Reading substitutions in a minibinder for ribosomal protein eL18

The target is large ribosomal subunit protein eL18 from a Micrarchaeota archaeon: MKKSKFRGPENAELKALVAMLEKTARKSHSGVWATVAEFLQKPARVKKNKAVNLYKLEKIAKDGDTIVVPSVLLGVGELKKKITVAAFKASKSAREKLGKNLISVREMAEKNPEGKKVRIILG

The starting design is an 82-residue minibinder: DEEDEEVPPPAEVKELFEEFRKEFYGLMGYLRIRKDKDGNYILYMSDNDKEWTIVADEETFYEFFRRLLRRLRRRRRRRRRQ

The two are predicted to dock like this:
């Protein structure tokens, strides 16, 4: 029997986030938040398989970048670059290492509804 | 990085890409694909001055790129119907 991905408190939060992002994308006429919403609807195992570690962000990012990780952010490595990161999920280690530089996807979409200069990292 | 190079679209969506490239560049923005030396695909997009990028491994990029171009094609048709 196939379990619904929208059961339980976390699934309800995901459903609400996807709805909010789709509304934002429609209002702003940009592809960024539609893209993030689409990826978030993938099965949990896909999002885990495309997890992103801090060392990859350090390699790719430039100071001042605004980055969205719609999968899972993991804490392996160091991130010395000064960037703002929004992640759907983040490990405890990643949250501790990023501190205030890590925000929610909802918060980033509210602050930047048009998705200007956003870099999406899908895995 | 000077070792990054622009690459053609994936073969299975080449015709879709060329159709939108012809019409899209004439209207609103640009769409380019680059590949870095580590094998990451980087898609650069601008839509009404809203530049953004996607970085992905090869598998994720092919799946995403195909779906992106189909979405852009549908947006183009809706504007013509106005």
């Amino acid at each position: 029997m196939k379990k619904s991905k929208f059961r339980g408190p976390e699934n309800a939060e995901l459903k609400a986030l996807v709805a909010m992002l789709e509304k934002t994308a429609r209002k702003s006429h940009s592809g960024v938040w539609a893209t993030v919403a689409e990826f978030l609807q993938k099965p949990a195992r896909v999002k885990k398989n495309k997890a992103v570690n801090l060392y990859k962000l350090e390699k790719i990012a430039k100071d001042g970048d605004t980055i969205v990780v719609p999968s899972v952010l993991l804490g392996v490595g160091e991130l010395k670059k000064k960037i703002t990161v929004a992640a759907f999920k983040a490990s405890k280690s990643a949250r501790e290492k990023l501190g205030k530089n890590l925000i929610s996807v909802r918060e980033m979409a509210e602050k930047n509804p048009e998705g200007k200069k956003v870099r999406i990292i899908l895995g | 990085d000077e070792e990054d190079e622009e690459v053609p679209p994936p073969a299975e969506v080449k015709e879709l890409f060329e159709e939108f490239r012809k019409e899209f560049y004439g209207l609103m923005g640009y769409l380019r694909i680059r590949k870095d030396k580590d094998g990451n695909y980087i898609l650069y997009m601008s839509d009404n001055d809203k530049e953004w990028t996607i970085v992905a491994d090869e598998e994720t990029f092919y799946e995403f790129f195909r779906r992106l171009l189909r979405r852009l094609r549908r947006r183009r048709r809706r504007r013509r119907r106005q």

The site centres on the target's strand R119 to L122, flanked by loops and by helices bearing V32, T35, E38, K50 and K59. The binder lays its third strand alongside, pairing backbone to backbone, and its second helix adds packing and salt bridges. All structures and effects on binding described here come from computation, not laboratory measurement. Substitutions always refer to the binder, and the starting design is initially the best design so far.

1. Problem: What happens with T53I/T60H, in the third strand and second helix? Solution: Predicted affinity decreases sharply, and the binder cannot be placed reliably. Binder T53 had hydrogen-bonded to target R119, while binder T60 had bonded to target K50 and rested against L122. Isoleucine has no hydroxyl and histidine needs more room, so either could be responsible.

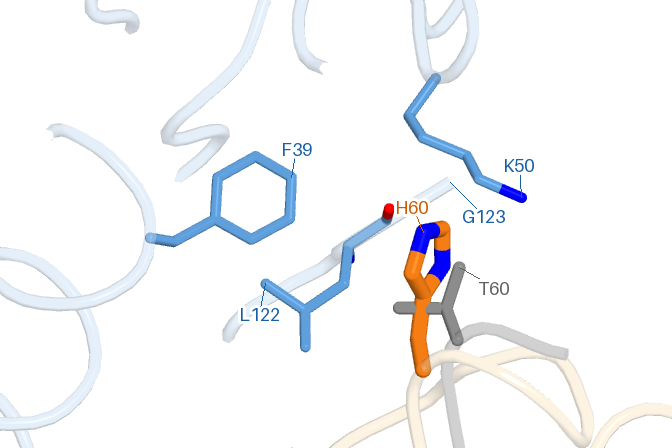
T60H, overlaid on the earlier design's pose near target F39, K50, L122 and G123, with the old side chain gray, the new one orange and target residues blue. These views use one predicted model apiece and draw its polar contacts as dashes; the text goes by what most predictions agree on, which may be fewer bonds.

2. Problem: How does the design respond to E51N/D57E, in the third strand and the loop after it? Solution: There is a large predicted loss, with no dependable binding arrangement. Binder E51 had paired through its backbone with target K117, and D57 had formed a salt bridge with target K50. Removing one negative charge and moving another may suit this lysine-rich surface poorly.

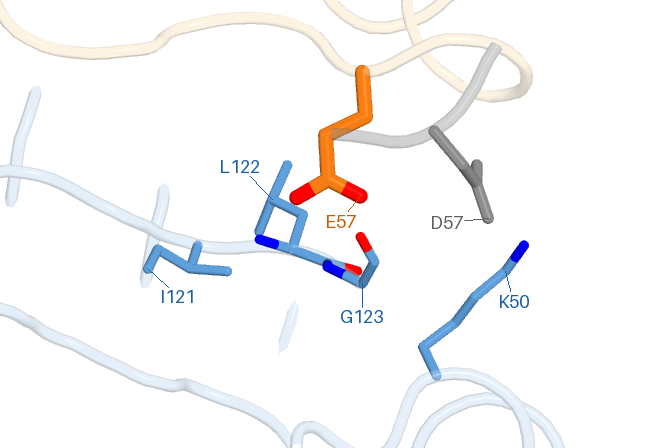
D57E, overlaid on the earlier design's pose near target K50, I121, L122 and G123.

3. Problem: What does T53D/F64L do to the strand and helix? Solution: Predicted affinity is essentially unchanged. Binder D53 keeps the backbone bonds to target V118 and I120 and forms a salt bridge with R119. Binder F64 had packed against target T35 and L122, whereas the smaller leucine only grazes L122. The effects may cancel, or both may be small. Neither substitution is kept.

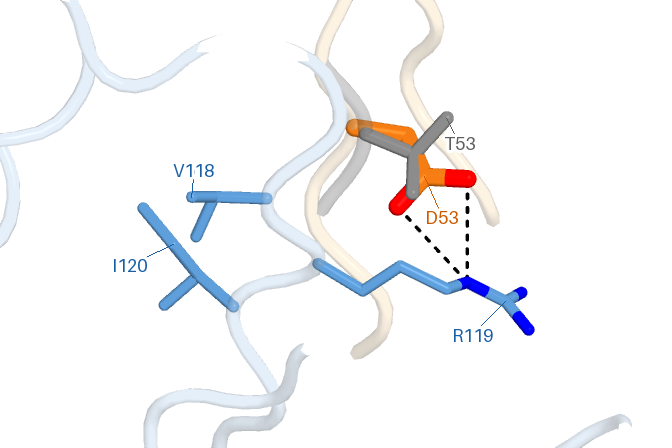
T53D beside target V118, R119 and I120.

4. Problem: What follows from K50V/T53S, both in the third strand? Solution: Predicted affinity increases, making this the best design so far. Binder V50 gives up the lysine's hydrogen bond to the backbone of target S28 but still packs against E114 and K116. Binder S53 retains the backbone pairing and the bond to target R119. Valine suits strands and removes a positive charge near target K116, which may help, though its share cannot be separated from serine's.

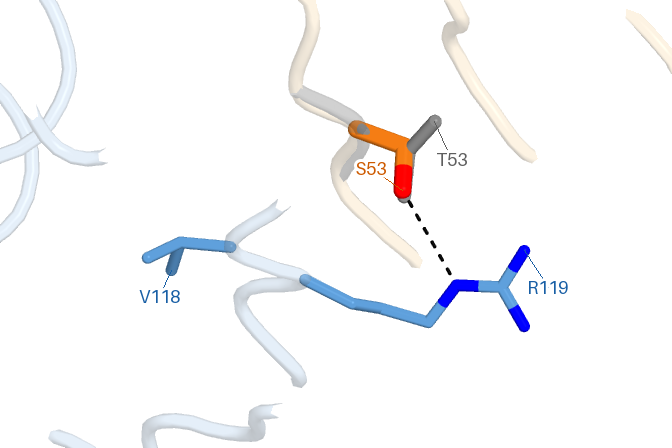
T53S beside target V118 and R119.

5. Problem: What if S53T/R75L restores the threonine and alters the far end of the second helix? Solution: Predicted affinity is lower. Binder T53 makes the same bonds as serine. Binder R75 had brushed target H29, S30 and G31, and leucine makes no lasting contact there. Either that lost touch or a preference for serine could account for the result.

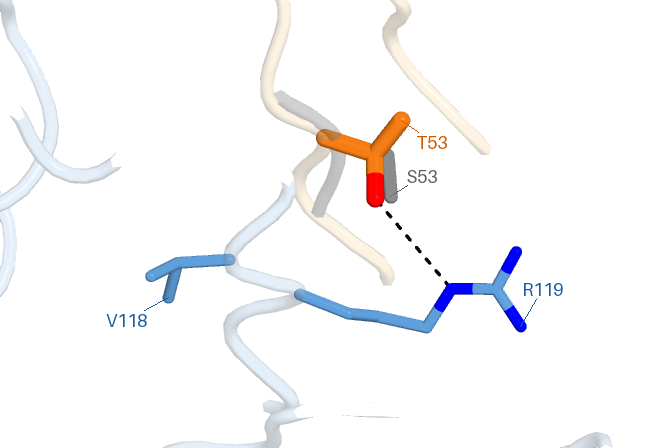
S53T beside target V118 and R119.

6. Problem: How do the aromatic substitutions E51W/R71F, in the strand and helix, fare? Solution: They bring a large predicted loss. Binder W51 keeps the backbone bond to target K117 and adds packing against it, but F71 loses the arginine's salt bridge to target E38 and finds no replacement. The extra packing apparently cannot make up for removing charges that complement the target.

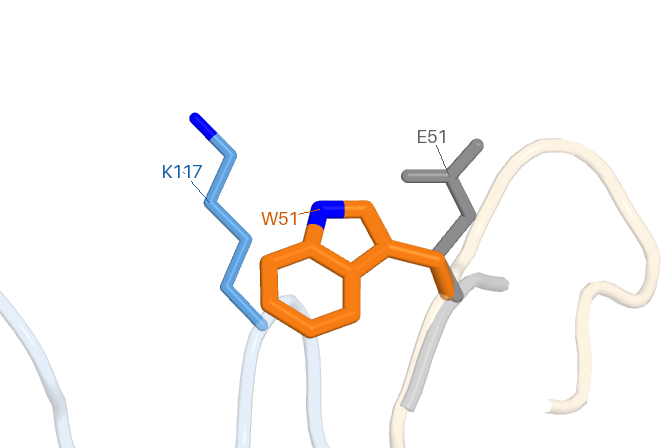
E51W beside target K117.

7. Problem: What comes of D38Y/A56Y, in a loop and at the end of the third strand? Solution: Predicted affinity is far lower, and the binder's position becomes uncertain. In the best design so far, binder D38 lightly touches target K59, and A56 skims target L122 and G123. A tyrosine ring may be too large beside the paired strands, though the loss of the loop's acid could also matter.

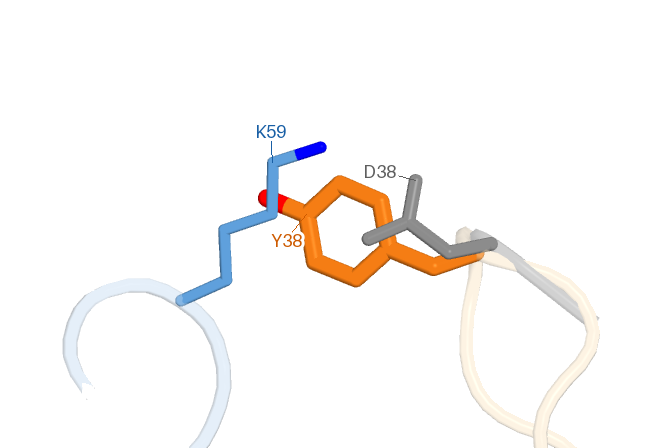
D38Y, overlaid on the earlier design's pose near target K59.

8. Problem: What is the effect of E51G/F64Y, in the strand and helix? Solution: Predicted affinity decreases. Binder Y64 packs against target T35 as phenylalanine did and adds a hydrogen bond to it, while G51 retains the backbone bond to target K117. The contacts alone do not explain the decline. Glycine's flexibility and lack of charge are plausible costs.

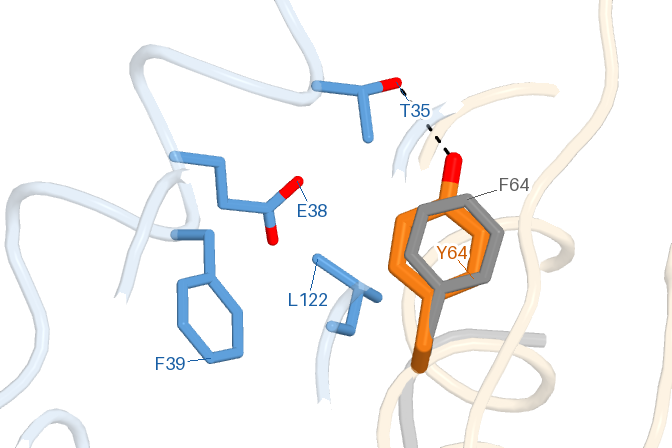
F64Y among target T35, E38, F39 and L122.

9. Problem: Where does E51A/S53D, which moves an acid along the third strand, leave the design? Solution: The predicted loss is large. Backbone pairing survives at both positions, D53 again forms a salt bridge with target R119, and binder V55 shifts its packing from target R119 to I121. Aspartate was tolerated in round 3, so suspicion falls on losing E51, although here the aspartate replaces serine in a different background.

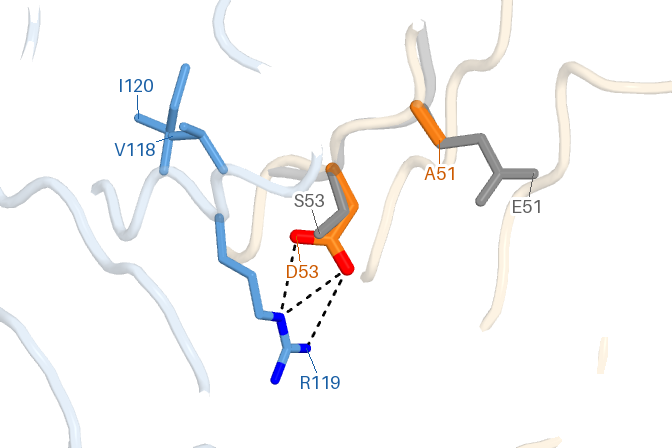
S53D and E51A, shown with target V118, R119 and I120.

10. Problem: What happens with K35F/S46L, in the binder's first and second strands? Solution: The result is a predicted gain, and both substitutions are carried forward. Neither position touches the target consistently, before or after. Elsewhere, binder V55 gains packing against target I121, while R71 loses its salt bridge to target E38. The hydrophobic side chains may steady the binder's own sheet, but the contacts offer no clear explanation.

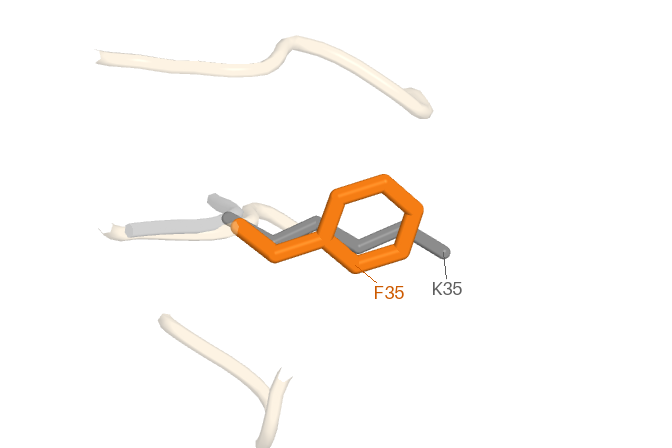
K35F, with no target residue close enough to be drawn.

11. Problem: How does E2Q/A56S, near the N-terminus and in the third strand, compare? Solution: Predicted affinity is lower. Binder position 2 has no regular target contact either way. S56 packs against target L122, which alanine only skimmed, but binder D57 loses its backbone bond and packing with target G123. A polar hydroxyl may be a poor partner for the leucine.

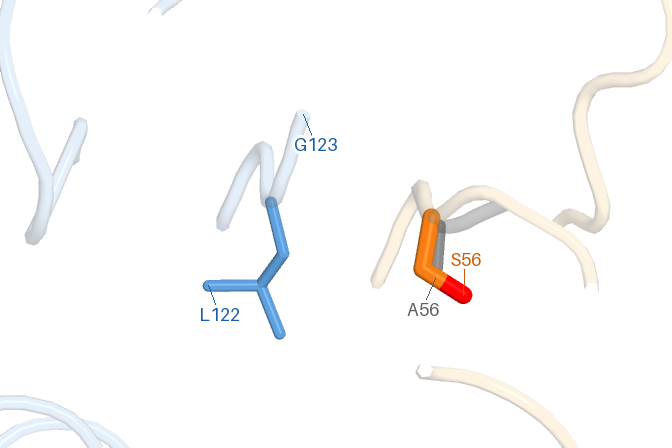
A56S beside target L122 and G123.

12. Problem: What do the tryptophans of V55W/E59W do in the strand and helix? Solution: Predicted affinity decreases steeply, and no trustworthy complex emerges. Binder V55 had nestled against target I60, R119 and I121 while its backbone paired with I120 and L122. Binder E59 had formed a salt bridge with target K50. Tryptophan probably overfills the valine's space, and it cannot replace the acid's charge.

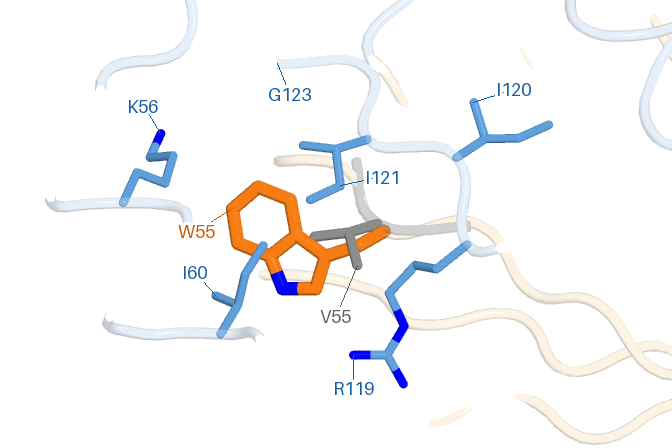
V55W among target K56, I60, R119, I120, I121 and G123.

13. Problem: What results from E5R/W52Q, in the N-terminal loop and third strand? Solution: There is a large predicted loss. Binder W52 had covered target G31, V32 and I120, whereas glutamine packs against V32 alone. R5 loses the glutamate's faint contact with target K59. Binder N48 gains a bond to the backbone of target H29, but uncovering the hydrophobic patch likely costs more.

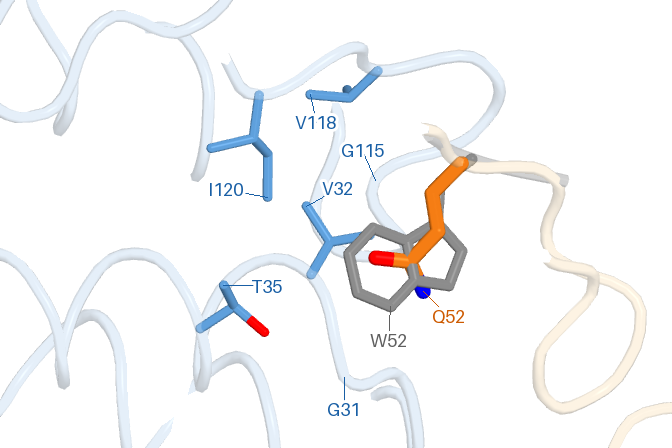
W52Q near target G31, V32, T35, G115, V118 and I120.

14. Problem: How does E5D/E59R, in the N-terminal loop and second helix, turn out? Solution: Predicted affinity decreases. Binder R59 places a positive charge next to target K50, where glutamate had made a salt bridge. The shorter D5 also loses a glancing contact with target K59. Turning attraction into repulsion is the likelier cause.

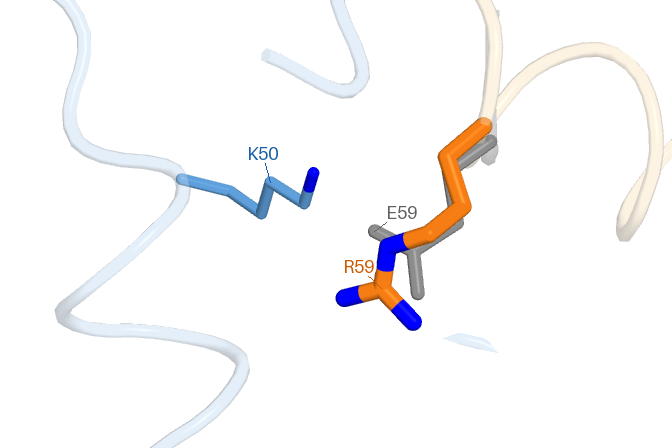
E59R beside target K50.

15. Problem: What does A56V/R67S, in the strand and helix, bring? Solution: Predicted affinity is higher, and this becomes the best design so far. Binder V56 packs against target L122, and S67 hydrogen-bonds to target E38 in place of the arginine's salt bridge. Binder R71 now packs against target A34 and bonds to T35 and the backbone of G31. Meanwhile, binder I54 loses its packing with target L122, and D57 its contacts with G123. Valine may offer a nonpolar fit that serine and tyrosine did not, and the small S67 may let the helix settle differently, but neither is tested alone.

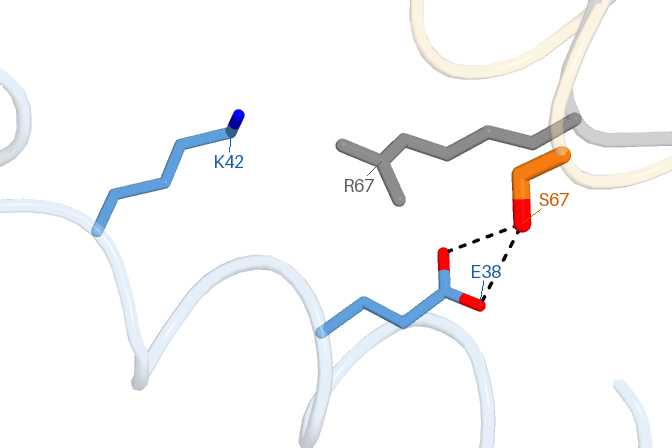
R67S beside target E38 and K42.

16. Problem: What is the outcome of E2D/Y62E, near the N-terminus and in the second helix? Solution: It is a predicted loss. Neither position makes lasting target contact in either form. Binder I54 regains packing with target L122 and T60 bonds to target K50, while R71 slips off target A34. These mixed changes do not explain the result, though the tyrosine may support the binder's own fold.

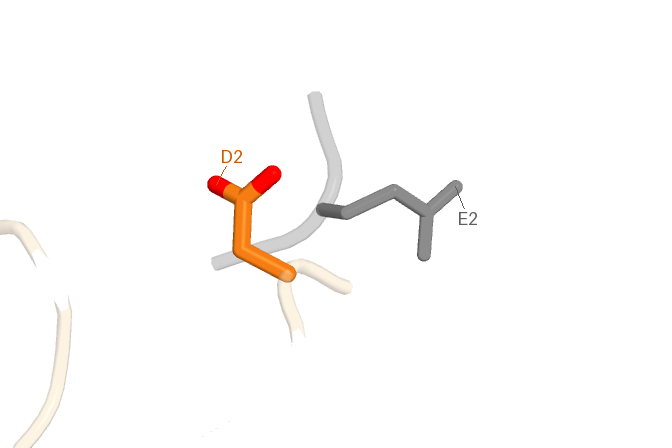
E2D, with no target residue close enough to be drawn.

17. Problem: How does I33L/R75Q, in the first strand and second helix, affect the design? Solution: Predicted affinity decreases. Both positions lack consistent target contact before and after, yet binder R71 loses its bond to the backbone of target G31. An indirect shift of the helix is possible.

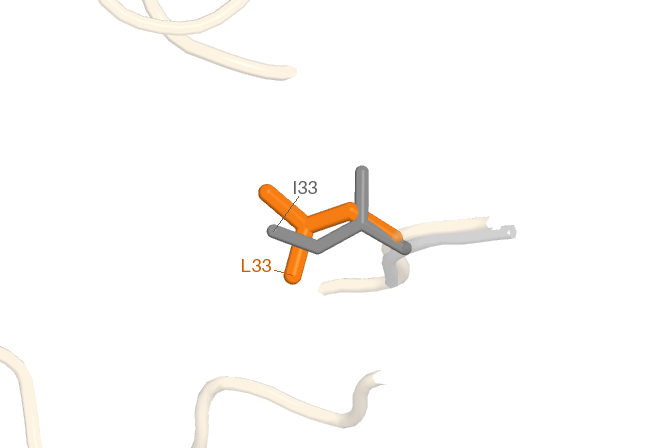
I33L, with no target residue close enough to be drawn.

The best design overall comes from round 15. It carries K35F/S46L/K50V/T53S/A56V/R67S, its interface is modelled with confidence, and its predicted affinity is far higher than that of the starting design.

Its sequence is: DEEDEEVPPPAEVKELFEEFRKEFYGLMGYLRIRFDKDGNYILYMLDNDVEWSIVVDEETFYEFFRSLLRRLRRRRRRRRRQ

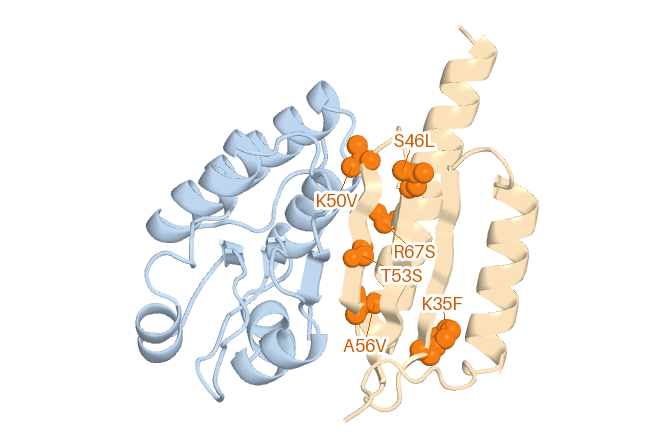
The final complex, with the target pale blue, the binder pale orange and side chains that differ from the start as orange spheres.

Because substitutions come in pairs, preferences at single positions remain inferences. The predictions favor a binder strand that pairs with the target's backbone from K117 to L122. Along it, they favor valine at binder position 50, a large aromatic at 52 over target G31, V32 and I120, a small hydroxyl at 53 for target R119, and compact hydrophobic residues at 54 to 56 against target I120, I121 and L122. Glutamate at 51 also seems worth keeping, since every variant replacing it shows a predicted loss.

Around that strand, the predictions favor acids facing the target's lysines: binder D38 with target K59, binder D57 and E59 with target K50, and binder E63 with target K42. On the helix, they favor binder F64 against target T35, a small polar residue at 67 for target E38, and the long R71 reaching target G31, A34, T35 and E38. They argue against bulky rings at binder positions 55 and 56, a smaller polar residue at 52, and a positive charge facing target K50. An added contact alone is no assurance of a predicted gain, and residues away from the interface can matter too.